Student: The target is a DUF2853 domain-containing protein from Pseudomonadota: MADISEYKEALAKHTASINDAALAKMASTYALVMSNRDARNVSCGDAAEKETVRNNFLKKKLGLTDADADLDAAVEAVCVTMKEERMKNRIVFYYLLAEKYNKLGVFA

The starting nanobody, numbered sequentially along its chain, is: EVQLVESGGGLVQPGGSLRLSCAASGRTISTYDLAWYRQAPGKGRELVAGISSDGGTVYADSVKGRFTISRDNAKNTLYLQMNSLRPEDTAVYYCAAVRREPYYDLDPDDEDEFYWGQGTLVTVSS

Backbone model:
């Protein structure tokens, strides 16, 4: 997809090695979400949105069984990592979480 | 509850065109994000095109420039105009509506996130 190059550019600021296959699959999986202006970015100031990331992405999609407090801390850590980006692209955000937990293989 | 009924499928030659319709009932579709998915024999269901309630669109790379998604909120209907059809477009095409907001983690394998139609078969063959 043409949009993957923008994700790679943003990810290069935060990680040295990008798994192109996983990124492409992730972009495909969330393509409909990215079509909605209100859904394409993660709002780190919205506690309900961060809870959705924990429950629907970390627990459900990635299959993580970590304690909620630990998963919330991971979400917050990515918020800090992306602090210089006013608009925190959801694909970039999700990729960094999956990378942190060595779960990019879910998207291979 | 939203009920979705697809129509317009059929047999068409390569290079031909079809227009799929998805009539909705039960609720108006004006606030829903909508999509067309397709499933070819032996494959998983894949997103073809999506249109958000705010008018944003997305297309699978394989259909960009050939397919156009649109909605007519007054008629409560979603459309897919399919041009320059190829044999690899052969599939059952499904209309879908995102069940509720927020929908930050849509996955086509999670049927609980969508209302689904029953599908319409498109066959592209000479």
């Amino acid at each position: 997809m043409a949009d993957i190059s923008e994700y790679k550019e943003a990810l290069a600021k935060h990680t040295a090695s990008i798994n192109d296959a996983a990124l492409a699959k992730m972009a495909s999986t969330y393509a409909l979400v990215m079509s909605n202006r209100d859904a394409r970015n993660v709002s780190c100031g919205d506690a309900a949105e961060k809870e959705t990331v924990r429950n629907n992405f970390l627990k459900k999609k990635l299959g993580l069984t970590d304690a909620d407090a630990d998963l919330d801390a991971a979400v917050e850590a990515v918020c800090v990592t992306m602090k210089e980006e006013r608009m925190k692209n959801r694909i970039v955000f999700y990729y960094l979480l999956a990378e942190k937990y060595n779960k990019l293989g879910v998207f291979a | 509850e939203v009920q979705l009924v697809e129509s317009g499928g059929g047999l068409v030659q390569p290079g031909g065109s079809l227009r799929l319709s998805c009539a909705a009932s039960g609720r108006t579709i004006s606030t829903y994000d909508l999509a067309w998915y397709r499933q070819a024999p032996g494959k998983g269901r894949e997103l073809v095109a999506g249109i958000s309630s705010d008018g944003g669109t997305v297309y699978a790379d394989s259909v960009k420039g050939r397919f156009t998604i649109s909605r007519d909120n007054a008629k409560n209907t979603l459309y897919l105009q399919m041009n320059s059809l190829r044999p690899e477009d052969t599939a059952v095409y499904y209309c879908a509506a995102v069940r509720r907001e927020p929908y930050y983690d849509l996955d086509p394998d999670d049927e609980d996130e969508f209302y689904w139609g029953q599908g319409t078969l498109v066959t592209v063959s000479s």

Tutor: All structures and binding outcomes here are computed predictions, not measurements.

Student: What do the binder swaps D54Y and D107W do?

Tutor: Predicted affinity falls sharply. Binder D54 hydrogen-bonds to the backbone of target R37, and binder D107 forms a salt bridge with target K61. The mutant has no reliable pose, perhaps because bulky aromatics replace both small acids.

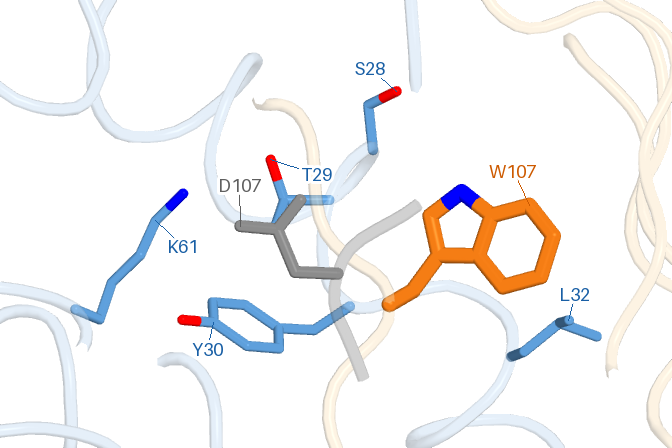
D107W near target S28, T29, Y30, L32 and K61, with the old side chain gray, the new one orange and target residues blue. Each close-up shows one of several predicted models, with close polar atoms joined by dashes; the text counts only contacts that most of the models share.

Student: And D33I with R99L?

Tutor: That is computed to be unfavorable. Isoleucine cannot make D33's hydrogen bond to target N36, while binder R99 has no stable contact to lose. The bond may be what matters, but the mutant's placement is uncertain.

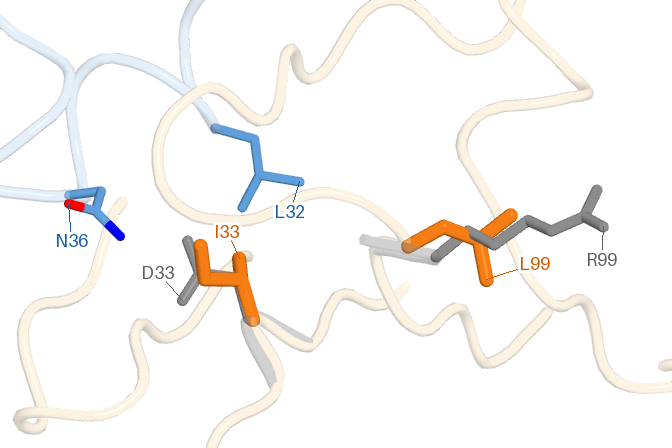
D33I and R99L overlaid on the earlier pose, with target L32 and N36.

Student: What about I51Y, D54H and F114S?

Tutor: They are predicted to diminish binding. Originally, binder F114 rests against target L32, I51 grazes it, and D54 bonds to target R37. Serine would offer less nonpolar surface, but without a dependable pose the cause stays open.

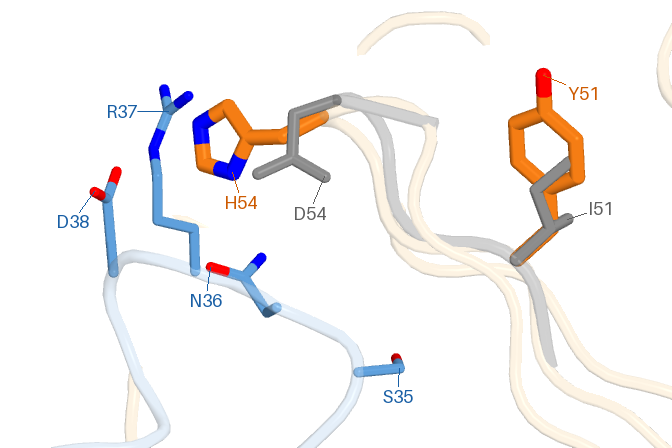
D54H and I51Y overlaid on the earlier pose, with target S35, N36, R37 and D38.

Student: How do R100W and P102R fare?

Tutor: Predicted affinity rises, and this mutant becomes the baseline. Neither CDR3 position holds the target steadily, before or after, so the effect may come through loop shape. Binder Y104 gains a hydrogen bond to target D46 and Y103 takes over its contact with target A39, though binder E113 loses its salt bridge to target K60.

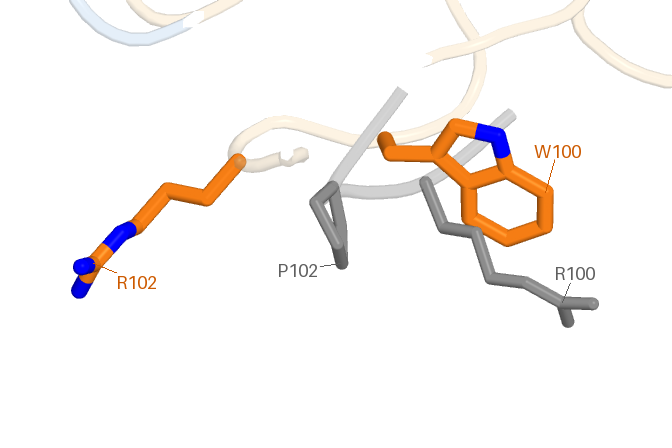
R100W and P102R, with no target residue close enough to draw.

Student: What happens with E101D and L106G?

Tutor: Predicted affinity is about level, so the baseline stays. Neither acid at 101 has a lasting contact. Glycine trades L106's packing against target V33 for light touches there and nearby. The pose shifts, and binder D107 gains packing against target Y30 and K61, possibly offsetting Y104's lost bond to target D46.

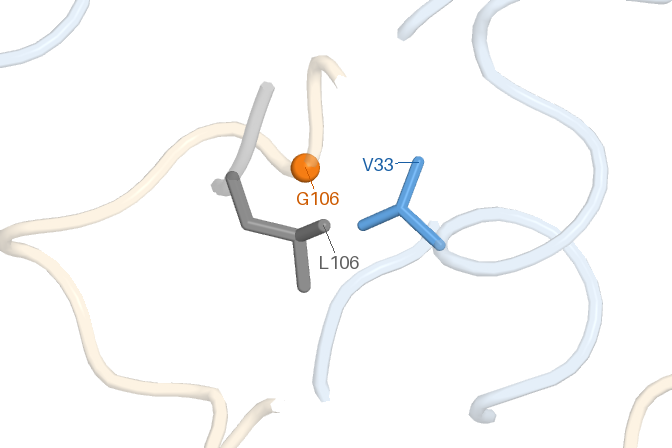
L106G beside target V33.

Student: And V58Q, Y104K and P108V?

Tutor: They are computed to be strongly unfavorable, with no trustworthy pose. In the baseline, Y104 lies against target D46, A48, E49 and T52, V58 against target A31 and S35, and P108 against target T29 and Y30. Three patches change at once, so no single swap takes the blame.

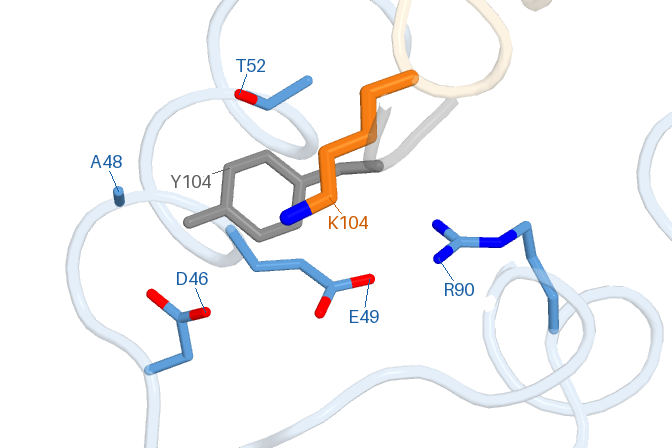
Y104K with target D46, A48, E49, T52 and R90.

Student: What of V58I with Y103H?

Tutor: Predicted affinity drops steeply. In CDR2, I58 keeps target S35 but loses A31. Histidine gives up Y103's packing against target N36 and A39, and neighboring Y104 lets go of target D46 and A48. The smaller ring may support the loop less well.

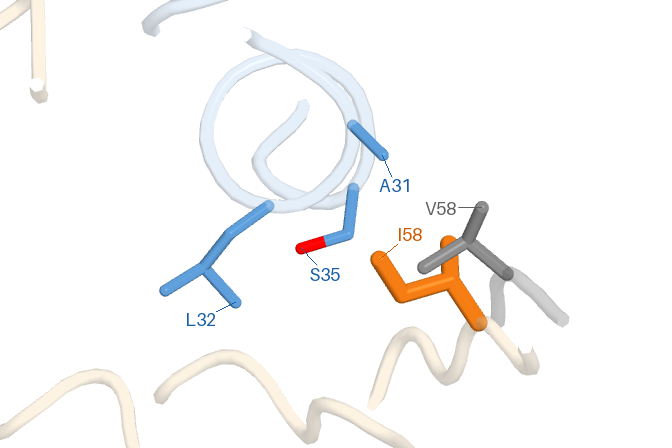
V58I with target A31, L32 and S35.

Student: How about S52N and Y104S?

Tutor: They are predicted to boost binding, and both join the baseline. N52 loses serine's hydrogen bond to the backbone of target S35, and S104 only brushes target V33. But the pose shifts, and binder Y103 now bonds to target D46 and lies against A48. One tyrosine seems to replace the other, though that alone hardly explains a gain.

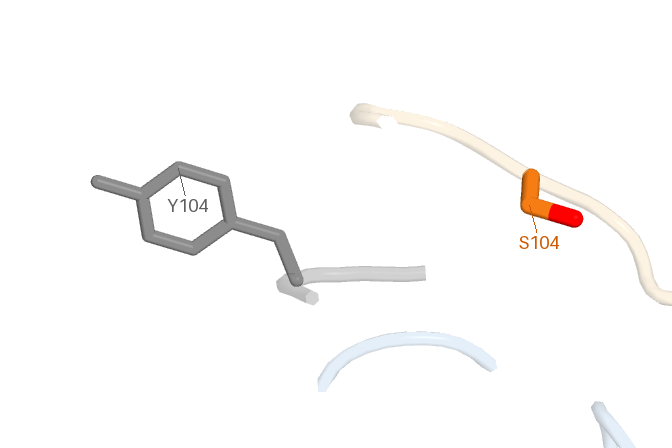
Y104S with the old binder overlaid on the new pose and no target residue close enough to draw.

Student: What do Y103K and D105W do?

Tutor: Predicted affinity falls a long way. K103 forms a salt bridge with target D46 but loses the ring's broad packing. W105 meets target N56, abandoning aspartate's contact with target Y30 and hydrogen bond to target Y94. The new charge pair apparently cannot cover those losses.

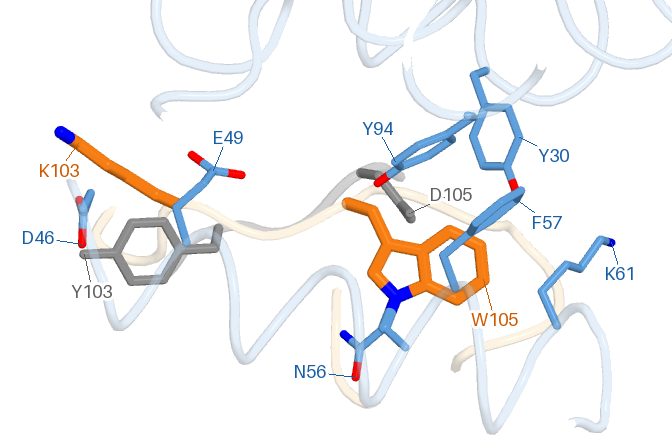
D105W and Y103K with target Y30, D46, E49, N56, F57, K61 and Y94.

Student: And D105V with L106V?

Tutor: That pair is computed to be highly unfavorable. V106 keeps leucine's contacts with target L32 and V33. V105 still touches target Y94 but cannot hydrogen-bond through its side chain, and binder F114 leaves target L32. Those losses may outweigh the polar contacts gained elsewhere.

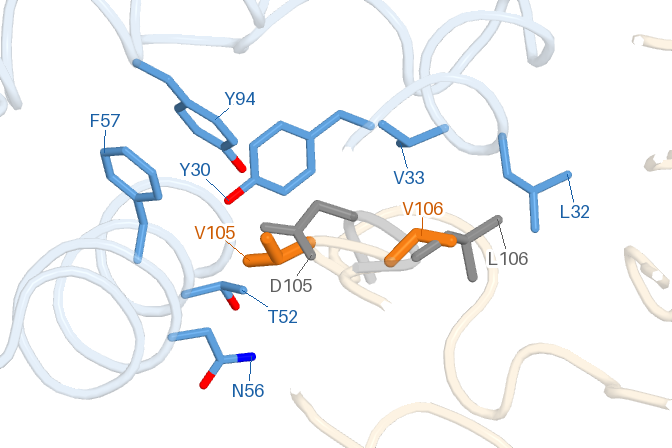
D105V and L106V with target Y30, L32, V33, T52, N56, F57 and Y94.

Student: What about P108V and F114Y?

Tutor: They are predicted to diminish binding greatly, and no clear pose emerges. Baseline P108 sits against target T29, and F114 against target L32. Removing proline could loosen the loop, and a hydroxyl may suit a leucine contact poorly.

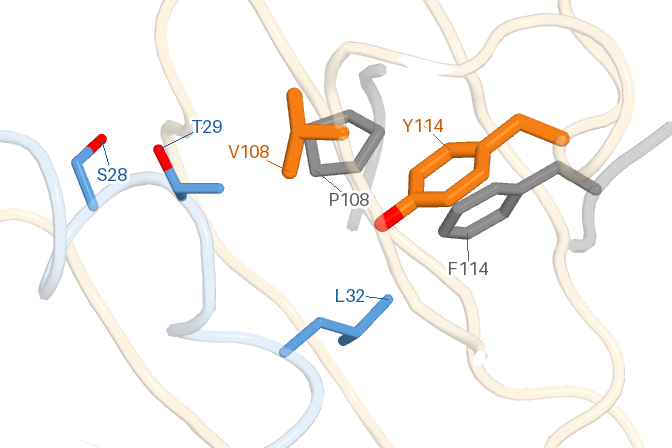
P108V and F114Y with target S28, T29 and L32.

Student: How do A35I, D107E and D110S fare?

Tutor: Predicted affinity plunges, and the mutant cannot be placed reliably. Binder D107 and D110 normally pair with target K61 and K60. Serine removes one charge, glutamate extends the other, and isoleucine may crowd the spot where binder A35 skims target L32.

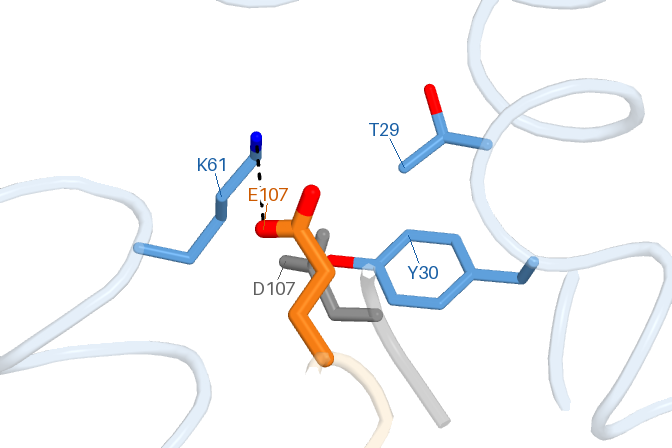
D107E with target T29, Y30 and K61.

Student: And D107Y with D112N?

Tutor: This is computed to be very unfavorable. Both swaps remove acids that form salt bridges, D107 with target K61 and D112 with target K60. Lost charge pairing is a plausible cause, though the mutant's pose is unresolved.

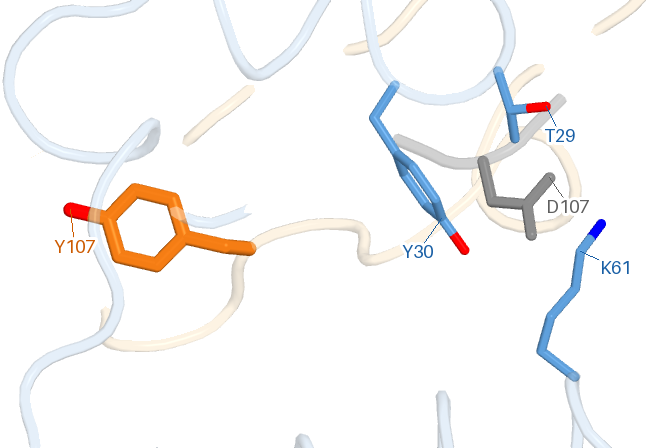
D107Y overlaid on the earlier pose, with target T29, Y30 and K61.

Student: What happens with E101D, S104R and L106G?

Tutor: Predicted affinity rises sharply, making this the baseline. D101 has no steady contact, R104 moves from brushing target V33 to brushing T52, N56 and R90, and G106 gives up leucine's packing against target L32 and V33. Elsewhere, binder D33 and N52 gain hydrogen bonds to target N36 and S35, binder A35 settles against target L32, and Y103 leaves target D46.

Glycine may let the loop rearrange. Since E101D with L106G was neutral on an earlier baseline, any benefit from them seems to depend on the surrounding residues.

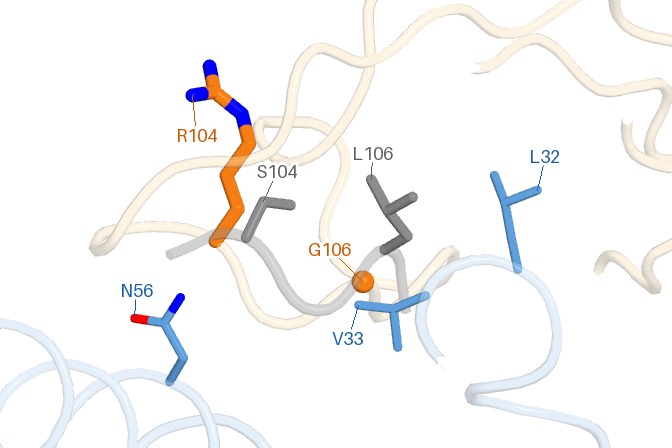
L106G and S104R with target L32, V33 and N56.

Student: What of N52Y, W100M and P108S?

Tutor: They are predicted to diminish binding severely, leaving no credible pose. Baseline W100 now spans target L32, V33, N36 and A39, which methionine would probably cover less well. N52's bond to target S35 and P108's contact with target T29 are also at stake.

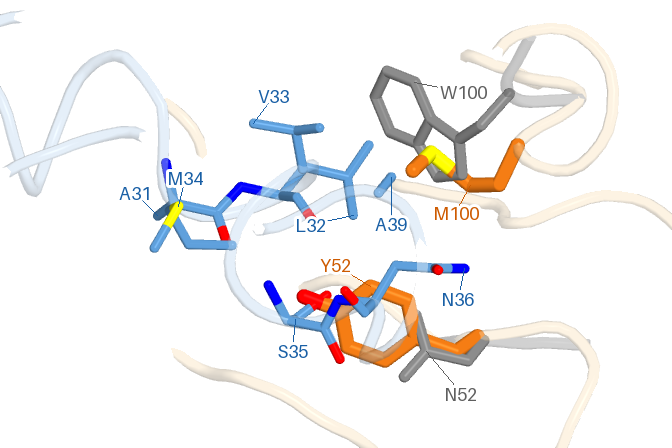
W100M and N52Y overlaid on the earlier pose, with target A31 through N36 and A39.

Student: And V58G with D105M?

Tutor: Predicted affinity falls heavily. Glycine loses valine's contact with target S35. M105 reaches target N56 and F57, with a backbone hydrogen bond to target Y94 replacing aspartate's bond. The added nonpolar contact does not appear to compensate.

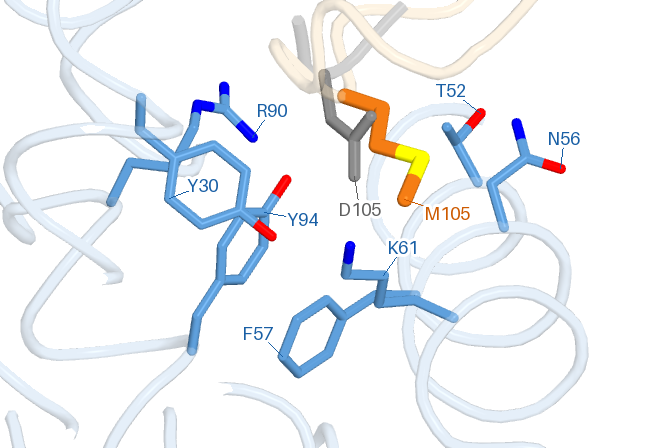
D105M with target Y30, T52, N56, F57, K61, R90 and Y94.

Student: How about G50F and D107Q?

Tutor: They are computed to be strongly unfavorable, with the pose left uncertain. Glutamine cannot keep D107's salt bridge to target K61. In CDR2, G50 lies just within reach of target L32, where a phenyl ring may not fit.

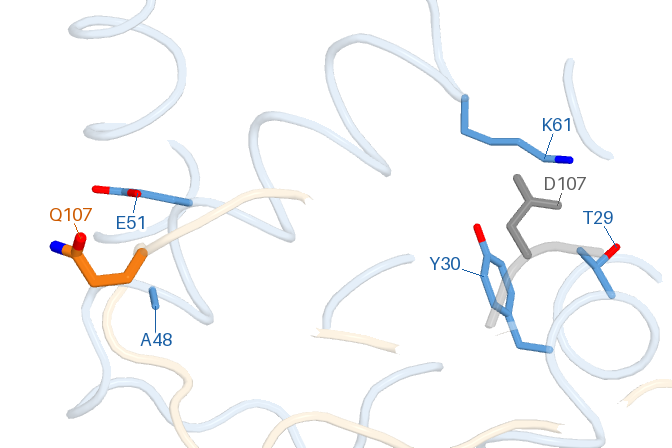
D107Q overlaid on the earlier pose, with target T29, Y30, A48, E51 and K61.

Student: What do D33Y and N52S do?

Tutor: Predicted affinity drops markedly. In CDR1, Y33 still hydrogen-bonds to target N36, while S52 touches N36 instead of bonding to target S35. Binder W100 loses its contact with target N36, perhaps through crowding, and Y103 returns to target D46. The contacts do not fully explain so large a fall.

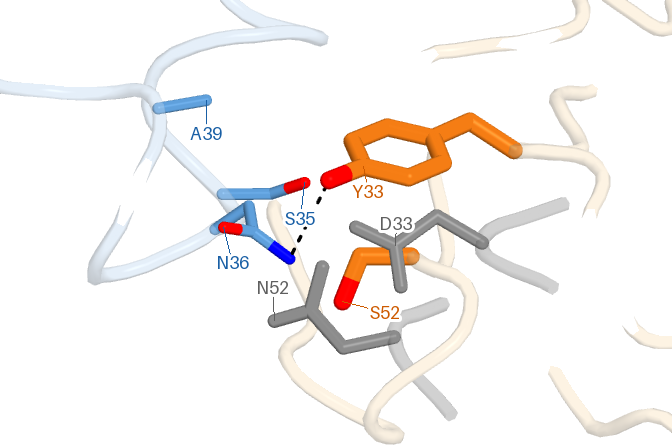
D33Y and N52S with target S35, N36 and A39.

Student: Which design is best overall?

Tutor: The one carrying S52N, R100W, E101D, P102R, Y104R and L106G, predicted to bind far better than the start: EVQLVESGGGLVQPGGSLRLSCAASGRTISTYDLAWYRQAPGKGRELVAGINSDGGTVYADSVKGRFTISRDNAKNTLYLQMNSLRPEDTAVYYCAAVRWDRYRDGDPDDEDEFYWGQGTLVTVSS

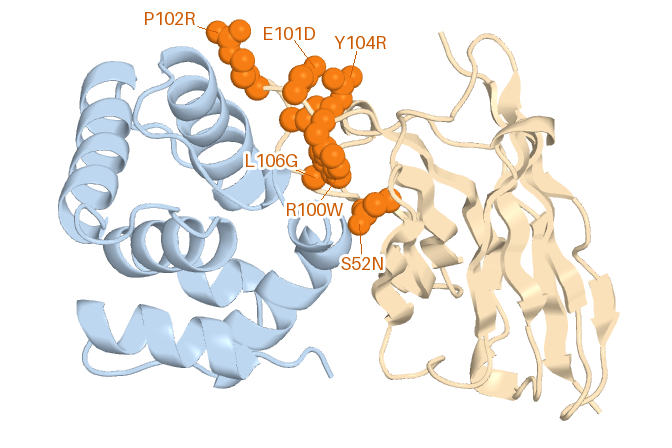
The final complex, with the target pale blue, the binder pale orange and side chains that differ from the start as orange spheres.

Student: So what does this target want from a binder?

Tutor: The predictions favor acids facing target K60 and K61, supplied by binder D107, D109 and D110, and a base, binder R102, facing target D46. They favor nonpolar cover along the target helix around L32: aromatic W100 and F114, with compact A35, V58 and P108. Short polar side chains supply hydrogen bonds, from binder D33, N52 and D105 to target N36, S35 and Y94 respectively. Binder R104 and G106 make little contact and may help shape the loop.

They disfavor mutants that replace binder D105, D107, P108 or Y103, or add bulk at binder 33, 35 or 50. Each of those swaps came with others, so these preferences are inferences about individual positions.